User: The target is small ribosomal subunit protein bS6 from a Nitrospirota bacterium.

Target sequence: MPVALYESVFIIHPSTSDDDVNAIIERVREIIAKPGGNVVHVETWGRKKLAYEVKKQRKGNYVLLNYEGGSGVVQELERNFRLMDSVLKFMTIKVDPRIGVLRPHAPSAEGGAAAAPAAEGAPRPEAAVS

Starting antibody Fv, numbered sequentially along each chain: VH: EVQLVESGGGLVQPKGSLKLSCAASGFLFRIYAMNWVRQAPGKGLEWVARIRTDIEDYATYYADSVKDRFTISRDDSQSMLYLQMNNLKTEDTAMYYCVRERYYPVGNRLIPTLGYWGQGTLVTVSA VL: DIQMTQSTSSLSASLGDRVTISCRASQDISNYLNWYQQKPDGTVKVLIYYASNLASGVPSRFSGSGSGTDYSLTISNLEQEDIATYFCQQSYSYHWTFGGGTKLEIK

Folding the sequences together gives this model.
């Protein structure tokens, strides 16, 4: 099956603790991994003011994901986002591999969002989590 | 104000059974993997068991020293963690801690750590 | 199971000193190593994750290093609050294991 590159942005409720935000991100990584997907990049932008009210909130914790997988990965991820009360909004696009991963799409990156060190070819990072 | 409150410890005879409970509050319990860690008096820390979340089908892992005798379980609706301990031995005597994981980013993955610890419940196994 | 060895069980040092605590794994654990501090009252916290990364809220006088099978925790400018027992822990395998601990005392 062809593997495609995707970008999802999701917004987590602003009152969510930093610990819970990280646990939600780990949960999302597992959702992507279970059907055979692979997360390429994760970026958090910290708490941002929303352009308009979303679920009665005007702020949110933005998370950007780039990941690879078949079309079933996106369907499963978005199904799970709808079940997560702390996720206010999400959007997924299929990415042109020449530009998606190389160019952050954040409208205005704050100093709180930092690129994590790239994962080396470490054995089974999923085992380290489990 | 994360809280983990263990209960159910006590004195038990060898080959007996005991069930430990941990009441969790102050965080979204269902999204965290949970652990039991024990410490025998005057000794070091020993990881006992881990239970993952619903998206990992509540997968469980055990230290060899307790496998087939101990069962870790969780109730997400009540925010409870449990440890059923059967066929207890004197070497199971320890303070038992309920431990919530904490996740830290490295590259594109999160590293689990044993981040939040309860105060423990003492289990004494003696004739 | 992967055995974790802290060859020094007890260490005594003076305030302001630099101390190094060693931890060796029985096989390559690819930096999947965490360090924990247990205070005399029994409270435990994470100091270092993934061999060298400082956990949230931990003073910069703590640092971790190493790779493969050999890892170290370094405490520079030792303070009274650093009286504790220090444990390494591998998370490489499904069966997590701790080192035996190194008790640090201030003389």

Every structure and effect discussed here is predicted, and none comes from measurement.

True or false: the VH Y32F/I55P variant binds less tightly than the starting design.

Advisor: True, it is predicted to bind far less tightly. In CDR-H1, Tyr32 hydrogen-bonds to target Asp19 and Asp20; in CDR-H2, Ile55 rests against target Arg27, Glu30 and Ile31. The variant has no reliable pose. Phenylalanine lacks the hydroxyl and proline restricts the backbone, so either could be responsible.

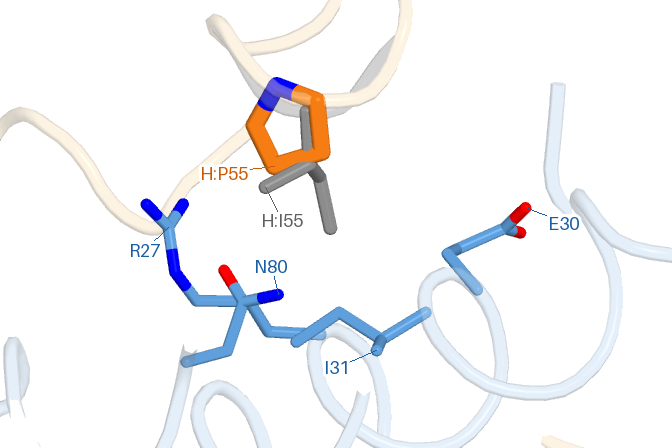
VH I55P overlaid on the earlier pose near Arg27, Glu30 and Ile31, with the old side chain gray, the new one orange and target residues blue. Dashes in these pictures mark polar contacts in a single prediction; some don't hold up in repeat predictions, and the text doesn't count them.

User: Would swapping the starting design for VH Y116K with VL Y94D improve binding?

Advisor: Yes, a predicted improvement, and this becomes the current lead. VH position 116 only grazes target Asp19 before and after. VL Tyr94 leans on target Ala127, whereas aspartate finds no lasting partner, and the pose shifts. Lysine may suit the acidic surroundings of Asp19, but the contacts don't explain the gain.

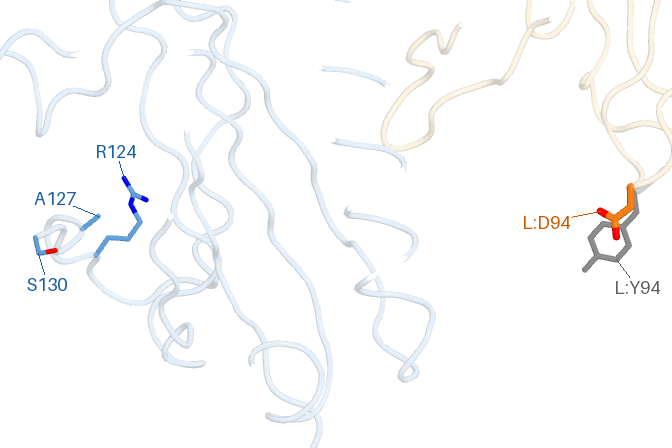
VL Y94D with target Arg124, Ala127 and Ser130.

User: Does VH Y32A/R102Y strengthen or weaken the complex?

Advisor: It weakens it greatly in the prediction. Alanine removes the Tyr32 ring lying against target Asp20 and Ala23, along with its hydroxyl. In CDR-H3, tyrosine cannot reproduce the salt bridge from Arg102 to target Asp19. No dependable pose emerges, plausibly because both mutations strip partners from the same acidic patch.

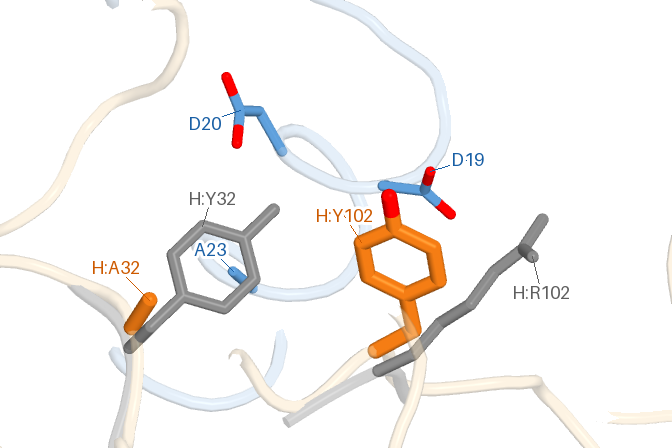
VH Y32A/R102Y with target Asp19, Asp20 and Ala23.

User: What does VH I31L/R52Y do to the binder's grip?

Advisor: The modelled grip is much weaker. Leu31 keeps the contacts Ile31 makes with target Ala23 and Ile24 but loses Arg27. Tyr52 gives up the Arg52 salt bridge to target Glu30 and finds no replacement. The pose shifts, bringing VH Tyr103 against target Asn22. The lost charge pair is a likely cost, though this round cannot separate the mutations.

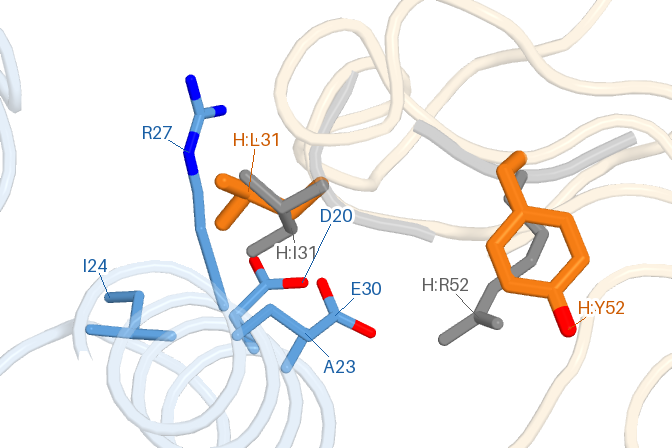
VH I31L/R52Y with target Ala23, Ile24, Arg27 and Glu30.

User: True or false: VH Y103L/N108Y binds less tightly than the current lead.

Advisor: True, by a large predicted margin. In the lead, Tyr103 touches target Ala23 and makes a backbone hydrogen bond with Asn22. Asn108 hydrogen-bonds to the backbone of target Val40 and Val42, on a strand, and sits against His41. The variant cannot be placed with confidence, perhaps because CDR-H3 is disturbed at both sites.

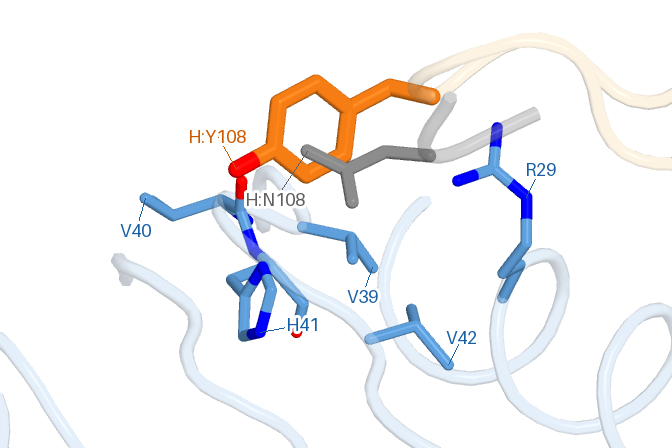
VH N108Y overlaid on the earlier pose near target Arg29, Val40, His41 and Val42.

User: Would VH Y103S/N108Y be an improvement on the current lead?

Advisor: No, a predicted setback. Ser103 merely brushes target Glu26, and Tyr108 skims Asn38 and Val39 without the strand hydrogen bonds. As the pose shifts, VH Arg102 loses its salt bridge to target Asp19, and VH Glu56 loses contact with target Glu30. Alongside Tyr108, serine at 103 does less damage than leucine, but neither variant matches the lead.

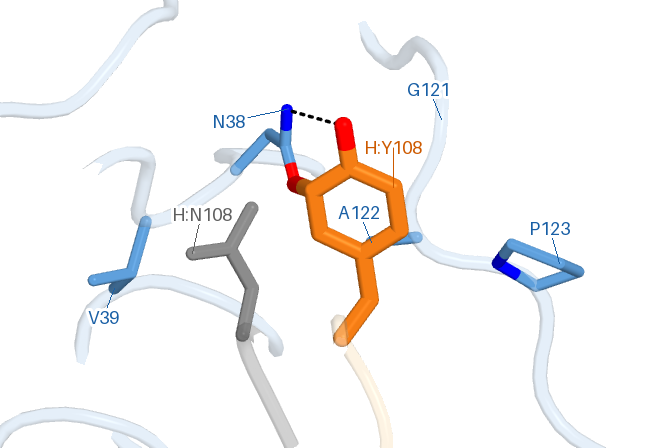
VH N108Y, with the old binder overlaid on the new pose, near target Asn38 and Val39.

User: Does VH I55D/N108T strengthen or weaken the complex?

Advisor: It is predicted to weaken it severely, leaving no trustworthy pose. Aspartate replaces the hydrophobic Ile55 with a negative charge where it meets target Glu30 and Ile31. Threonine is polar but shorter than Asn108, and may not reach the backbone of target Val40 and Val42. Either change could account for the loss.

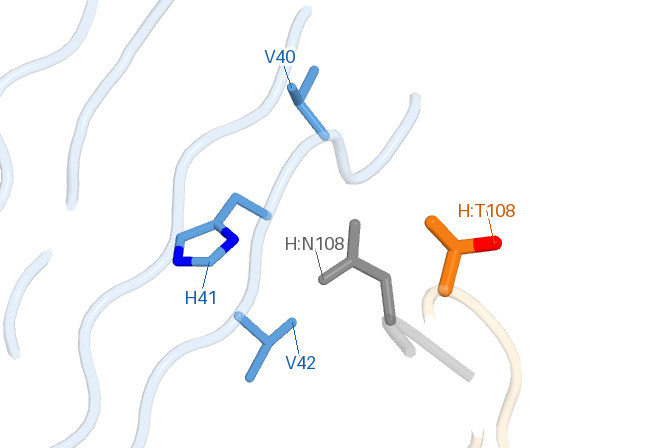
VH N108T overlaid on the earlier pose near target Val40, His41 and Val42.

User: How does VH L28N/D57Y affect the grip?

Advisor: The computed grip is far weaker. In the lead, Leu28 lies against target Asp20, and Asp57 forms a salt bridge with target Lys34, so they hold opposite ends of the same helix. Asparagine offers less nonpolar surface and tyrosine has no negative charge. The variant's placement is too uncertain to show which matters more.

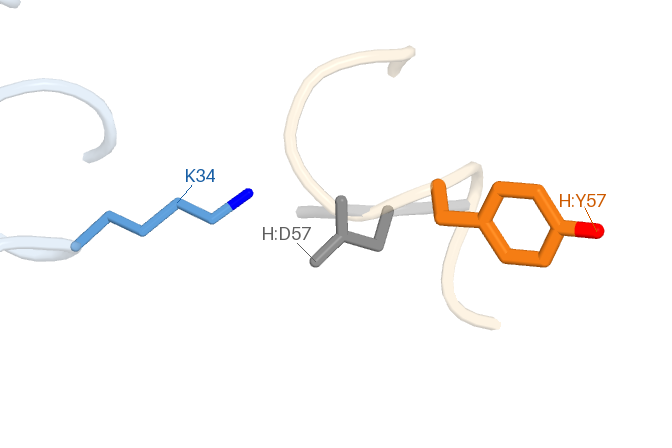
VH D57Y overlaid on the earlier pose near target Lys34.

User: True or false: VH R52E binds less tightly than the current lead.

Advisor: True, predicted binding falls sharply, with no reliable pose. Arg52 pairs with target Glu30, and glutamate would turn that attraction into repulsion. This lone mutation shows that the position matters. Together with the earlier tyrosine variant, it suggests that a positive charge is what suits it.

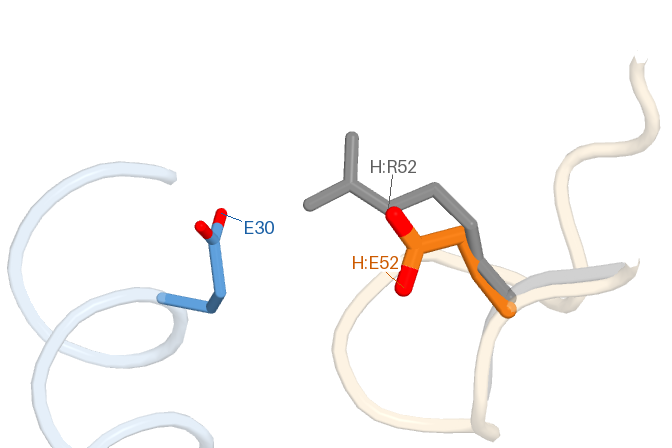
VH R52E overlaid on the earlier pose near target Glu30.

User: Would replacing the current lead with VH I55V/D57G help?

Advisor: No, a major setback in the prediction, and no convincing pose results. Valine shortens the side chain that fits against target Arg27, Glu30 and Ile31. Glycine removes the salt bridge to target Lys34 and may loosen CDR-H2. Even a conservative change at 55 could contribute, but it isn't tested alone.

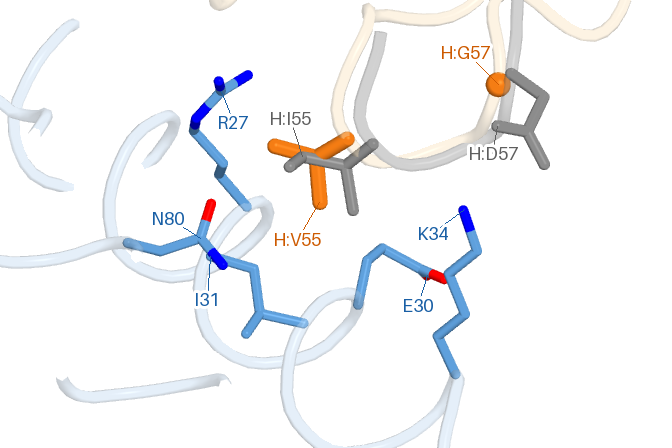
VH I55V/D57G overlaid on the earlier pose near target Arg27, Glu30, Ile31 and Lys34.

User: Does VH T53Y strengthen or weaken the complex?

Advisor: It weakens the modelled complex greatly. Thr53 has only a glancing contact with target Arg27, yet the variant finds no dependable pose. That contact doesn't explain so large a loss. A bulky ring may crowd the interface or distort CDR-H2 between Arg52 and Asp54, which both form salt bridges with the target.

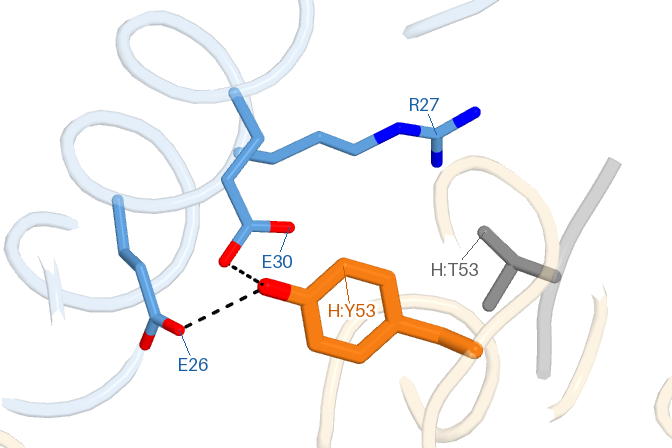
VH T53Y with target Glu26, Arg27 and Glu30.

User: Is the grip stronger or weaker with VH Y32V/T53M?

Advisor: Much weaker, according to the prediction, and the pose is unresolved. Valine has neither the reach nor the hydroxyl that Tyr32 brings to target Asp19 and Asp20. Methionine, like tyrosine, is larger than Thr53 and may fit poorly near target Arg27. Both explanations agree with earlier rounds, but neither is isolated here.

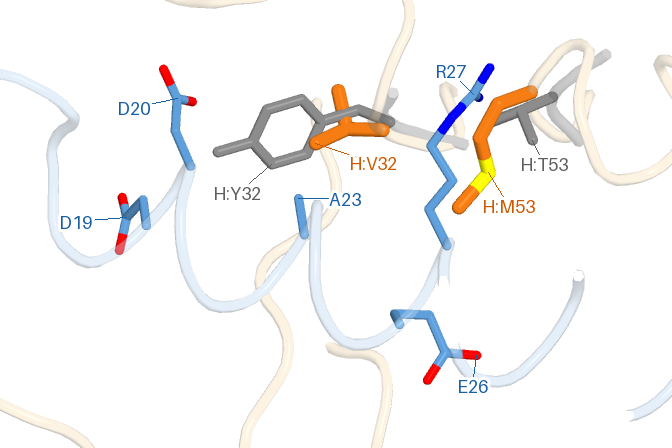
VH Y32V/T53M overlaid on the earlier pose near target Asp19, Asp20, Ala23 and Arg27.

User: True or false: VH N108W binds less tightly than the current lead.

Advisor: True, it is expected to bind far less tightly, and no credible pose appears. Asn108 makes a backbone hydrogen bond with target Arg29 besides bonding to Val40 and Val42. Since the tyrosine and threonine variants also fare badly, the strand probably calls for the particular size and hydrogen-bonding geometry of asparagine's amide.

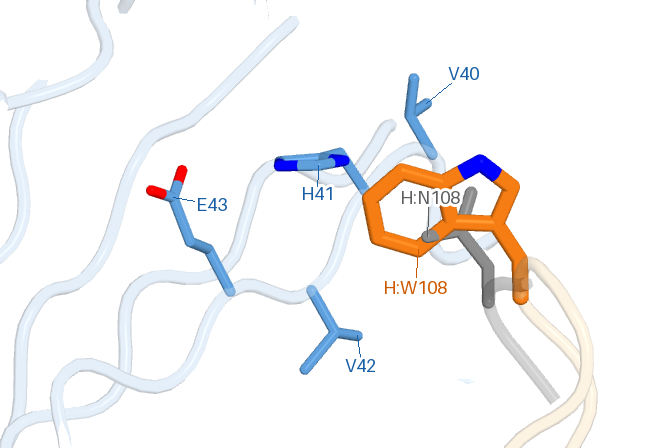
VH N108W overlaid on the earlier pose near target Val40, His41, Val42 and Glu43.

User: Would swapping the current lead for VH I111Q improve binding?

Advisor: Yes, predicted binding improves, and this becomes the current lead. Neither isoleucine nor glutamine at this CDR-H3 position keeps contact with the target. The pose shifts and VH Arg109 approaches target Arg29, a like-charge pairing that doesn't explain the gain. The polar side chain may act indirectly, through the loop's shape or exposure to water.

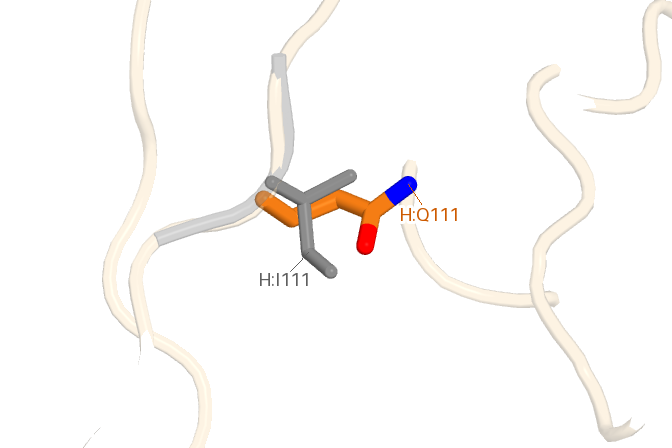
VH I111Q, with no target residue close enough to be drawn.

User: Does VH R30Y/E56L strengthen or weaken the complex?

Advisor: It strengthens the predicted complex and becomes the current lead. VH Arg30 sits near target Arg27, and VH Glu56 near target Glu30, both like-charge pairs. Tyr30 and Leu56 rest against those same residues without the charge. In the shifted pose, VH Ile31 trades target Ile24 for Asp20, VH Tyr103 lies against Asn22, and VH Arg109 against Arg29. Relief of repulsion is a plausible cause, though neither mutation can take the credit individually.

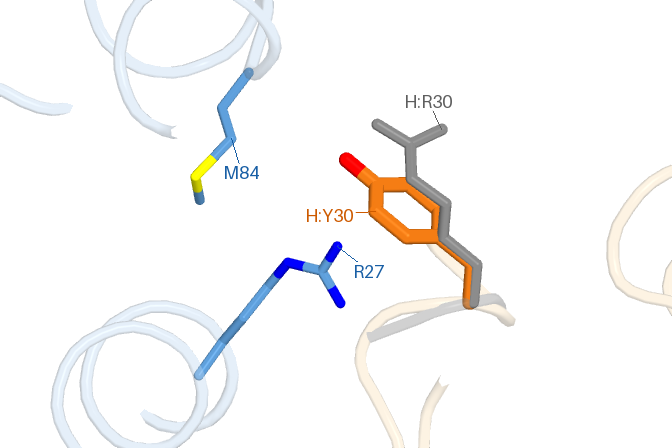
VH R30Y, with the old binder overlaid on the new pose, near target Arg27 and Met84.

User: Does VL S30H tighten or loosen the grip?

Advisor: Neither; the predicted grip is essentially unchanged, so the lead stays. In CDR-L1, Ser30 grazes target Ala122, while the larger histidine settles against it. VL Tyr92 also gains contact with target Arg124. These target residues lie in a loop near the C-terminus, where extra contact seems to add little.

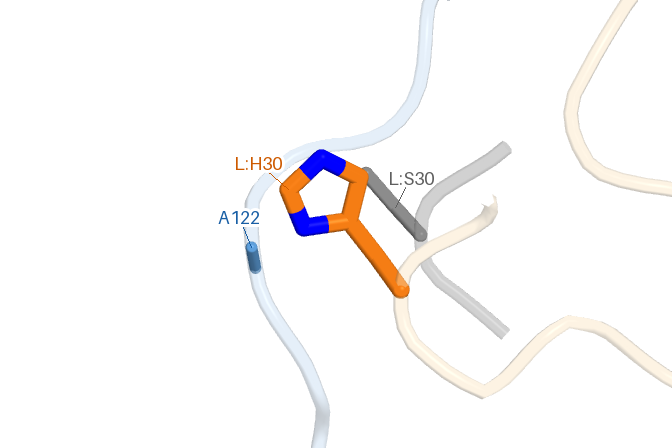
VL S30H with target Ala122.

User: True or false: VL Y92M binds less tightly than the current lead.

Advisor: False; predicted binding is roughly equal, and the lead is retained. In CDR-L3, Tyr92 only brushes target Arg124 and Pro125, and methionine keeps no lasting contact. The pose shifts and VH Tyr103 no longer lies against target Asn22, at little apparent cost. The ring at VL 92 seems dispensable.

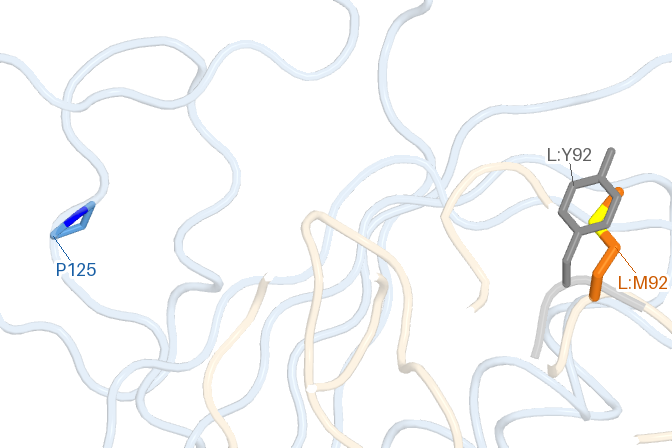
VL Y92M with target Pro125.

User: Which design is best overall?

Advisor: The one carrying VH R30Y/E56L/I111Q/Y116K and VL Y94D. It is predicted to bind far better than the start, with a confidently modelled interface.

Its sequence: VH: EVQLVESGGGLVQPKGSLKLSCAASGFLFYIYAMNWVRQAPGKGLEWVARIRTDILDYATYYADSVKDRFTISRDDSQSMLYLQMNNLKTEDTAMYYCVRERYYPVGNRLQPTLGKWGQGTLVTVSA VL: DIQMTQSTSSLSASLGDRVTISCRASQDISNYLNWYQQKPDGTVKVLIYYASNLASGVPSRFSGSGSGTDYSLTISNLEQEDIATYFCQQSYSDHWTFGGGTKLEIK

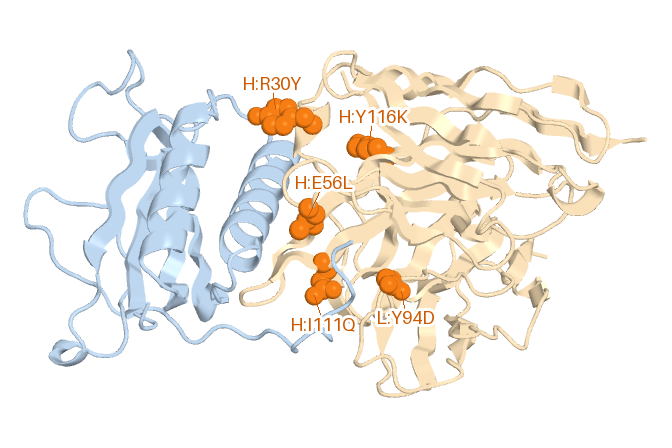
The whole final complex, with the target pale blue, the binder pale orange and side chains that differ from the start as orange spheres.

User: What does this target want from a binder?

Advisor: The predictions favor a VH that matches the charges along the target helix from Asp19 to Lys34. VH Arg100 and Arg102 pair with Asp19, Asp54 with Arg27, Arg52 with Glu30, and Asp57 with Lys34. Of these, only Arg52 is tested alone.

Around those pairs, the models favor hydrophobic VH Leu28, Ile31, Ile55 and Leu110 against the helix, with the Tyr32 ring and hydroxyl at target Asp19 and Asp20, and Tyr103 by target Asn22 and Ala23. Support for these comes from contacts and paired mutations. Single mutations argue more directly for a small residue at VH 53 and for the amide of VH Asn108 against the target strand at Val40 and Val42.

The predicted gains come from uncharged Tyr30 and Leu56 together in VH, where like charges previously face the target, and from mutations with little direct contact: polar VH Gln111, and VH Lys116 combined with VL Asp94. Changes at VL 30 and 92, by the target's C-terminal loop, make little difference.

The predictions argue against breaking or reversing the salt bridges, putting bulk at VH 53, and replacing VH Tyr32, Ile55 or Asn108.